Student: The target is the endoribonuclease YbeY, from Pseudomonadota: MPTIETDITIACSKWSKKTEDLAKKTLETALKELNTGIQHIEISLLLTDDAHVQALNRDYRGKDKPTNVLSFPQFTPEELQNEKDFVPLGDIIIAYETIEREAKEQGKSLEDHTTHMLIHSLLHLLGHDHIEDKDAQKMEALEISILQKIGIKNPYETTENMA

The starting minibinder is: NREIYRLIKRVYVQLKRLVKFKKDDEELQEKLDEISEKYKDFNEDNIGDLVEAMLALRDVVEKYPDDWIAQRLARYLEELKEMYEELQ

This is the structural model for those sequences.
């Protein structure tokens, strides 16, 4: 069983301590399901706000706008193939206001939407993307499968989620 | 002590990231070049040379007190300093 270490910083007081526990459990469940072959994985998680995410997006991505999440991988997929022991995988940064608004718009709880975004961001850290339709479908299928293990309905459909 | 090896890896990975985002900082690049050479083949006998080179980063990262990556690197360097002193 892999060791999953989550380094969590809460930089916006609107995020509750319950979200910290949710994030740890989500990332542990997801990494066990993905079966990476790595013995010890560390993830840095920053629970913050739109302003902080916008500044990071500008400073590190050249895009001066808020977004729901940022993922900063520290390894390419090729590099990860050669890692078996300890991997400080990268960073996940989440903007409270955008996540809250999106959850309302989609009829989801804050917790379920946050869980989905954590899984989505983790897949990016592992080298998944959604640039082409085929890759997007594969990534979405992984998200659906992991969310089902957690008991969360398929976020890409409004009816019964069978993956 | 396996913990010091993990901390060394955390420092090295964060240094590479900081250099990537501070492309015009020749001093940081020079530090990365020196540390990369020592990191490549360090062992129990020469780990002190690597650690000393890494701890010298503390003065350099002070150039970026508000940078999120530099702040984390500074934290890891303080942890490395403390852990290494306990091994002496």

Tutor: All structures and binding effects discussed here are computed, not measured in a laboratory.

Student: What does R17H do in the binder's first helix?

Tutor: It is predicted to leave binding about the same. Histidine keeps arginine's hydrogen bond and packing with target Gln74, loses the salt bridge to target Asp91, and adds contact with target Phe72. The loss and gain may offset each other. The parent keeps Arg17.

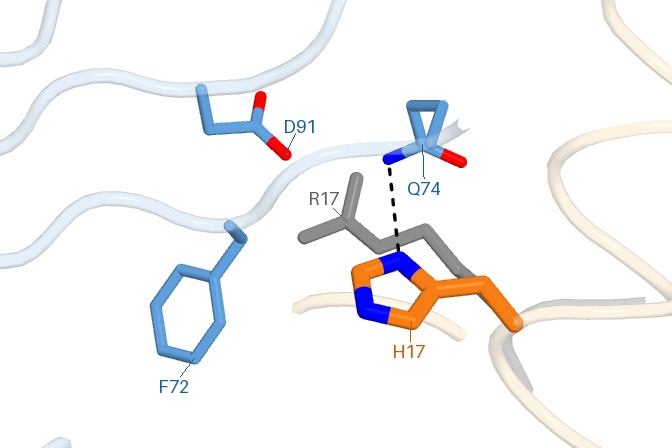
R17H beside target Phe72, Gln74 and Asp91, with the old side chain gray, the new one orange and target residues blue. The close-ups each come from a single predicted structure, whose polar contacts are dashed; the description keeps to bonds found in a majority of the models.

Student: What about W68N, in the fourth helix?

Tutor: This mutation is predicted to weaken binding greatly. The binder's Trp68 lies against target Leu56, Phe72, Asp91 and Ile93, a mostly hydrophobic patch. The mutant cannot be placed reliably on the target, so its contacts are unknown, but a small, polar asparagine probably cannot cover that surface. Trp68 stays.

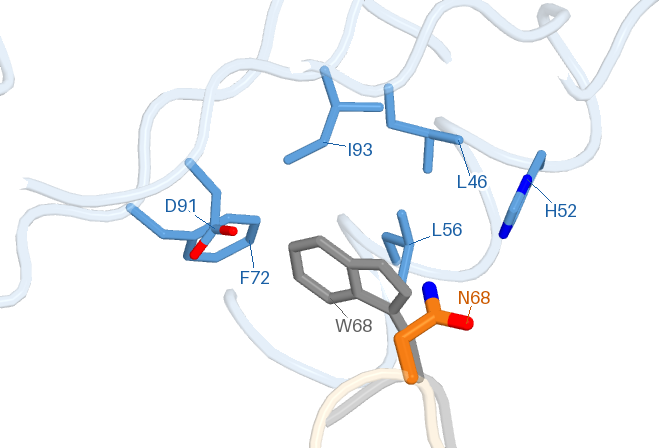
W68N laid onto the parent's pose, near target Leu46, His52, Leu56, Phe72, Asp91 and Ile93.

Student: And V60Q, in the third helix?

Tutor: V60Q is predicted to strengthen binding, and this mutant becomes the parent. Neither valine nor glutamine touches the target consistently, so the contacts do not explain the gain. Glutamine favors helices more than valine does, which might help the binder's own fold.

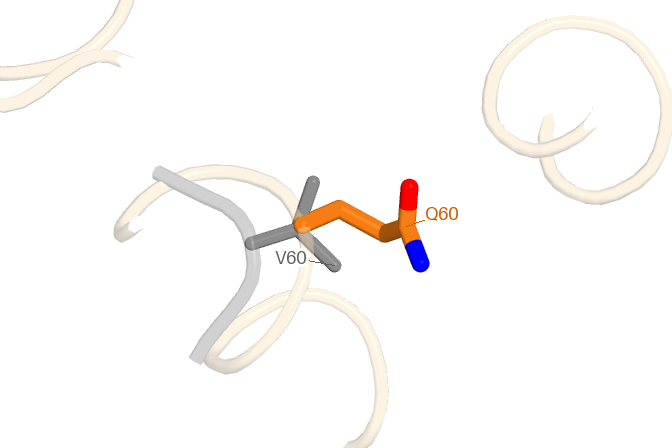
V60Q, with no target residue close enough to be drawn.

Student: How does K9I fare in the first helix?

Tutor: Binding is predicted to weaken, so Lys9 stays. Isoleucine rests against target Phe86 and Pro88, as lysine does. However, it has no amino group to form the salt bridge with target Glu83 or the hydrogen bond to the Phe86 backbone. The site seems to suit both parts of lysine, its greasy stem and its charged tip.

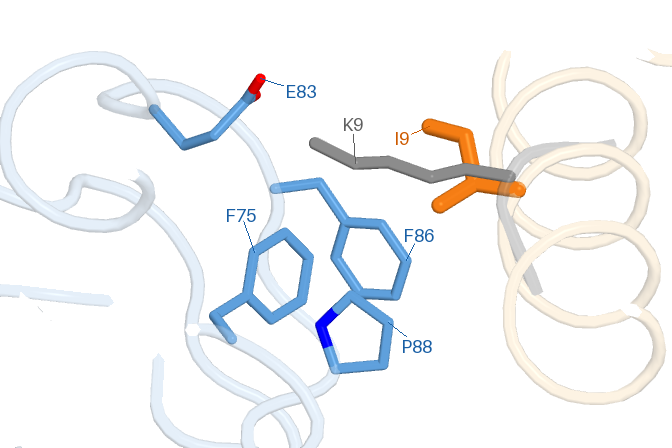
K9I beside target Phe75, Glu83, Phe86 and Pro88.

Student: What happens with I69V, in the fourth helix?

Tutor: It too is predicted to weaken binding. Valine still meets target Tyr60, but the binder's Gln14 and Arg17 lose their hydrogen bonds to target Gln74. Removing one carbon may let the binder settle differently, with effects reaching the first helix. The parent keeps Ile69.

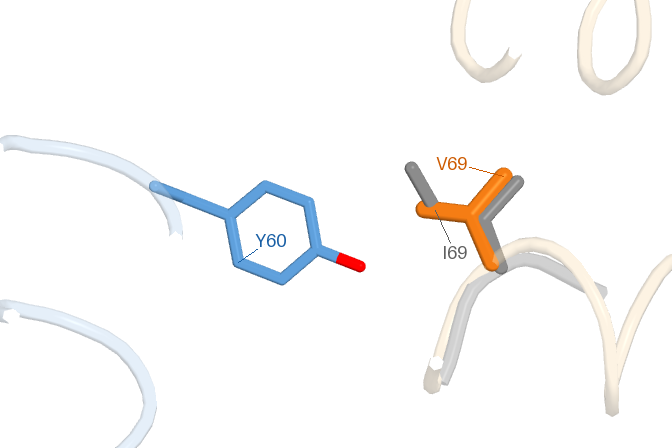
I69V beside target Tyr60.

Student: What about R72K, in the same helix?

Tutor: Lysine is predicted to strengthen binding, and it is carried forward. Both side chains form a salt bridge with target Asp91. The gains lie elsewhere: the binder's Val13 now touches target Phe75, and a backbone hydrogen bond links its Ile69 with target Tyr60. Perhaps the smaller charged tip lets the surfaces fit together better.

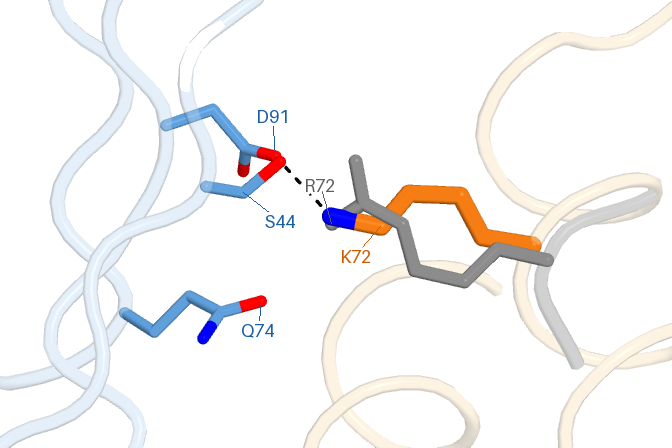
R72K beside target Ser44, Gln74 and Asp91.

Student: Suppose W68F, K72R and R75E come together, all in the fourth helix.

Tutor: The combination is predicted to weaken binding sharply, and the parent is unchanged. Phe68 keeps much of tryptophan's contact but misses target Phe72. Arg72 pairs with target Asp91 and hydrogen-bonds to target Ser44. Glu75 gives up arginine's salt bridge with target Asp7, and the binder's Gln14 and Arg17 lose their hydrogen bonds to target Gln74. Restoring Arg72 undoes a predicted gain, but the total loss cannot be divided among the mutations.

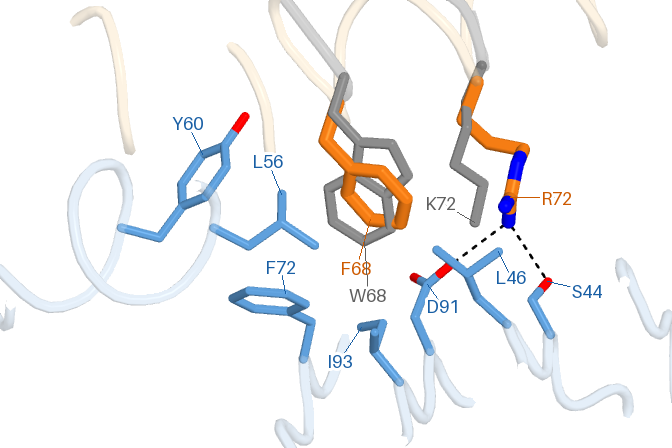
W68F and K72R near target Ser44, Leu56, Tyr60, Phe72, Asp91 and Ile93.

Student: What does R2V do, near the start of the binder?

Tutor: No appreciable change in binding is predicted. Neither residue has a lasting contact with the target, and a new hydrogen bond from the binder's Arg6 to target His40 brings no evident benefit. Arg2 remains.

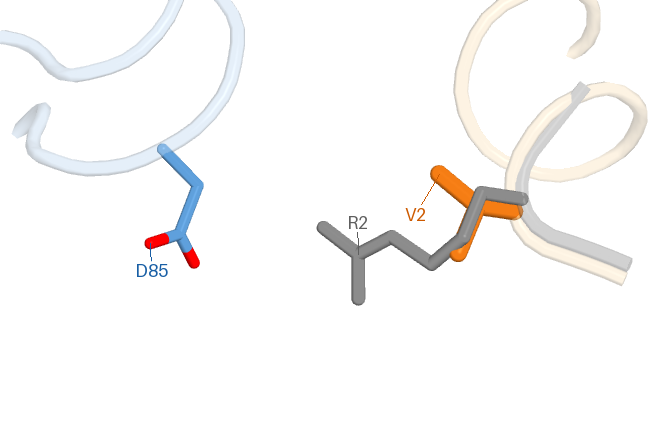
R2V near target Asp85.

Student: How about R10F in the first helix, with I69T and K72M in the fourth?

Tutor: Together they are predicted to weaken binding greatly, and no dependable bound arrangement emerges. In the parent, Arg10 forms salt bridges with target Glu5 and Glu42, Ile69 meets target Tyr60, and Lys72 pairs with target Asp91. Phenylalanine and methionine cannot make salt bridges, and threonine offers less nonpolar surface. Any of these could contribute, and none is kept.

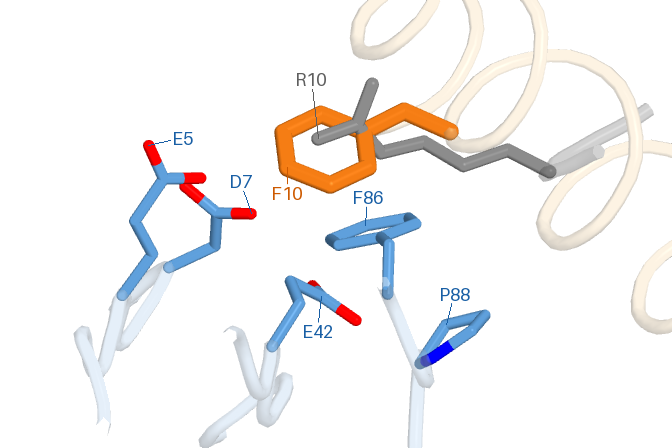
R10F near target Glu5, Asp7, Glu42, Phe86 and Pro88.

Student: And K16R, in the first helix?

Tutor: Predicted binding stays roughly level. Lysine has no regular partner on the target, whereas arginine hydrogen-bonds to the backbone of target Gln74 and forms a salt bridge with target Glu79. New polar contacts do not always pay, possibly because they replace good interactions with water. The parent keeps Lys16.

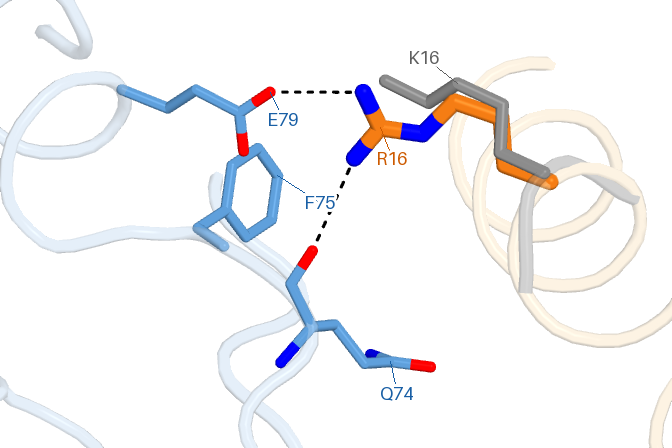
K16R beside target Gln74, Phe75 and Glu79.

Student: What does R10S do?

Tutor: It is predicted to weaken binding severely. Arg10 pairs with target Glu5 and Glu42 and leans on target Phe86, while the short, neutral serine only grazes Glu42, Phe86 and Pro88. The binder's Arg6 gains a hydrogen bond to target His40, but its Gln14 and Arg17 lose theirs to target Gln74. This single mutation suggests that reach and positive charge matter here, so Arg10 stays.

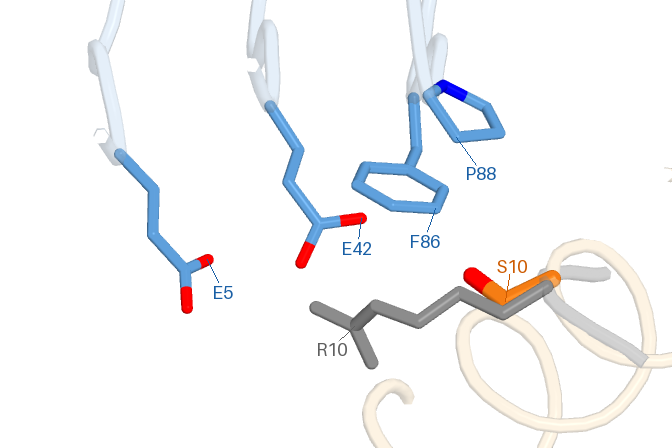
R10S beside target Glu5, Glu42, Phe86 and Pro88.

Student: What about K72H?

Tutor: Histidine is predicted to weaken binding a great deal. It loses lysine's salt bridge with target Asp91 and finds no stable replacement. The hydrogen bonds from the binder's Gln14 and Arg17 to target Gln74 disappear too. Being shorter and mostly uncharged at neutral pH, histidine is probably a poor partner for this aspartate. Lys72 is retained.

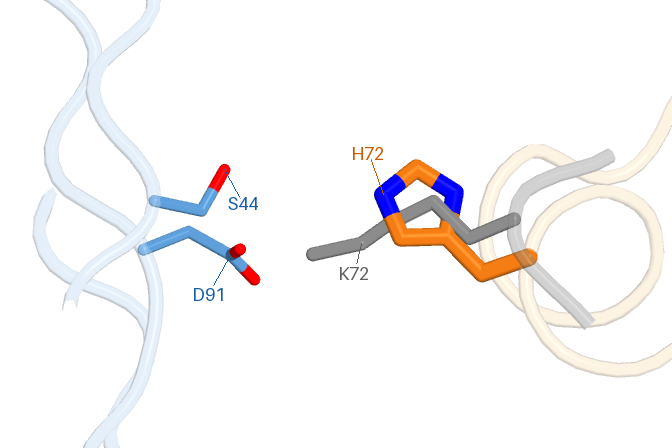
K72H beside target Ser44 and Asp91.

Student: What happens when Q14L, K16R and I69F are combined?

Tutor: They are predicted to strengthen binding, and all three enter the parent. Leu14 gives up glutamine's hydrogen bond and only brushes target Gln74, while Arg16 again reaches that residue's backbone and target Glu79. Where Ile69 touched only target Tyr60, Phe69 spreads across target Leu56, Tyr60, Phe72, Asp91 and Ile93, though the backbone hydrogen bond is lost.

The binder's other residues adjust: Trp68 leaves target Leu56 and meets target Thr9, Arg17 moves from target Gln74 to Phe72, and Asp67 settles against target Tyr60. Fuller hydrophobic coverage is a plausible explanation, since K16R alone makes little difference, but no mutant separates I69F from the others.

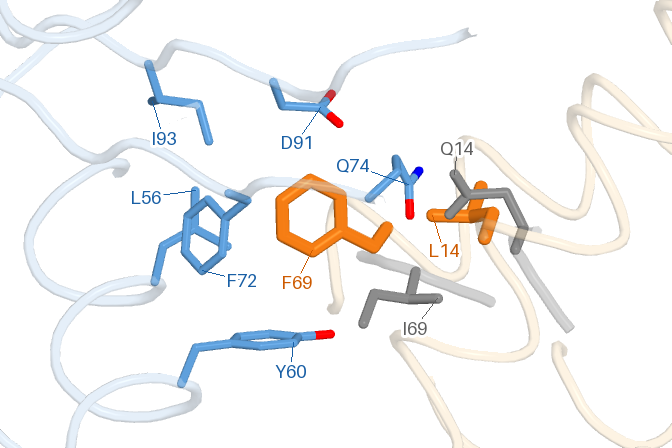
I69F and Q14L near target Leu56, Tyr60, Phe72, Gln74, Asp91 and Ile93.

Student: How do V13Y and F21Y in the first helix fare alongside K72D?

Tutor: This mutant is predicted to weaken binding substantially, and it is set aside. Tyr13 keeps valine's contacts with target Gln74 and Phe75 but loses Pro88. Tyr21 sits against target Tyr60, as phenylalanine does. Asp72 loses lysine's bonds to target Ser44 and Asp91 and puts a negative charge beside that aspartate. The binder's Arg10 also loses its salt bridge to target Glu5. Repulsion fits the K72H result, which points to a need for positive charge, although the tyrosines may contribute.

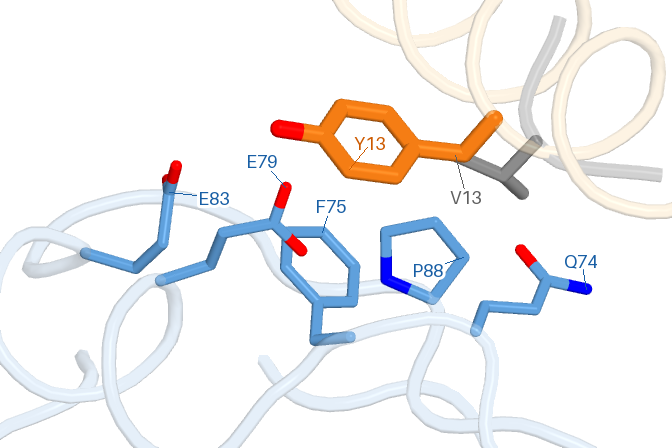
V13Y near target Gln74, Phe75, Glu79, Glu83 and Pro88.

Student: And F21K?

Tutor: It is predicted to weaken binding, so Phe21 stays. Lysine still touches target Tyr60 and adds a hydrogen bond to the backbone of target Asp59. Elsewhere, the binder's Arg75 regains its salt bridge with target Asp7, but its Arg17 loses the one with target Asp91, and its Trp68 loses contact with target His52. A flat aromatic ring may support Tyr60 better than a flexible chain does.

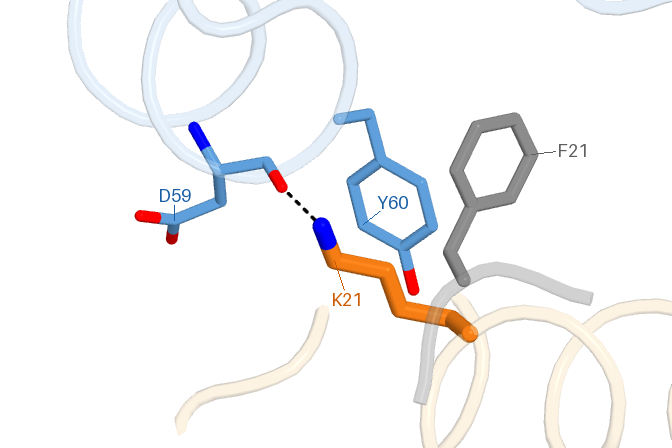
F21K beside target Asp59 and Tyr60.

Student: Which design comes out best overall?

Tutor: The one carrying Q14L, K16R, V60Q, I69F and R72K. It is predicted to bind far more strongly than the starting design, and its interface is modelled with confidence.

Its sequence is: NREIYRLIKRVYVLLRRLVKFKKDDEELQEKLDEISEKYKDFNEDNIGDLVEAMLALRDQVEKYPDDWFAQKLARYLEELKEMYEELQ

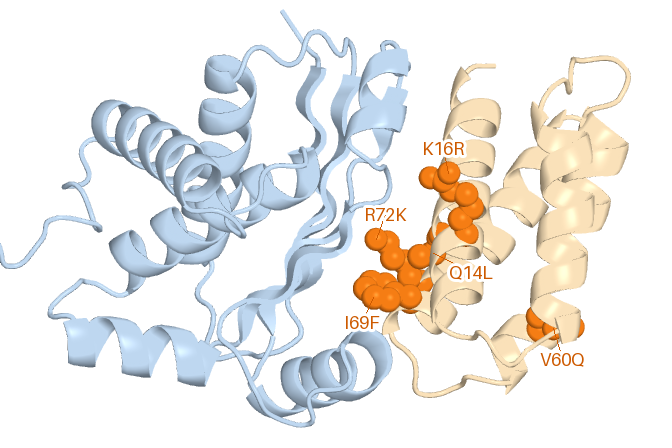
The final complex, with the target pale blue, the binder pale orange and side chains that differ from the start as orange spheres.

Student: So what does this target want from a binder?

Tutor: The predictions favor long, positively charged side chains facing its acidic residues. The binder's Arg10 pairs with target Glu5 and Glu42, its Lys9 with target Glu83, and its Lys72 with target Asp91, where lysine does better than arginine.

They also favor large rings over the hydrophobic surface. The binder's Trp68 lies against target Thr9, Leu46 and His52, its Phe69 covers target Leu56, Tyr60, Phe72 and Ile93, and its Phe21 flanks target Tyr60. Binder positions 2, 16 and 17 tolerate the single mutations tried, and glutamine is preferred to valine at binder position 60, away from the interface.

The changes to avoid, by these predictions, are removing the positive charge at binder positions 9, 10 or 72, shrinking the side chain at 68 or 69, and replacing the ring at 21 with lysine.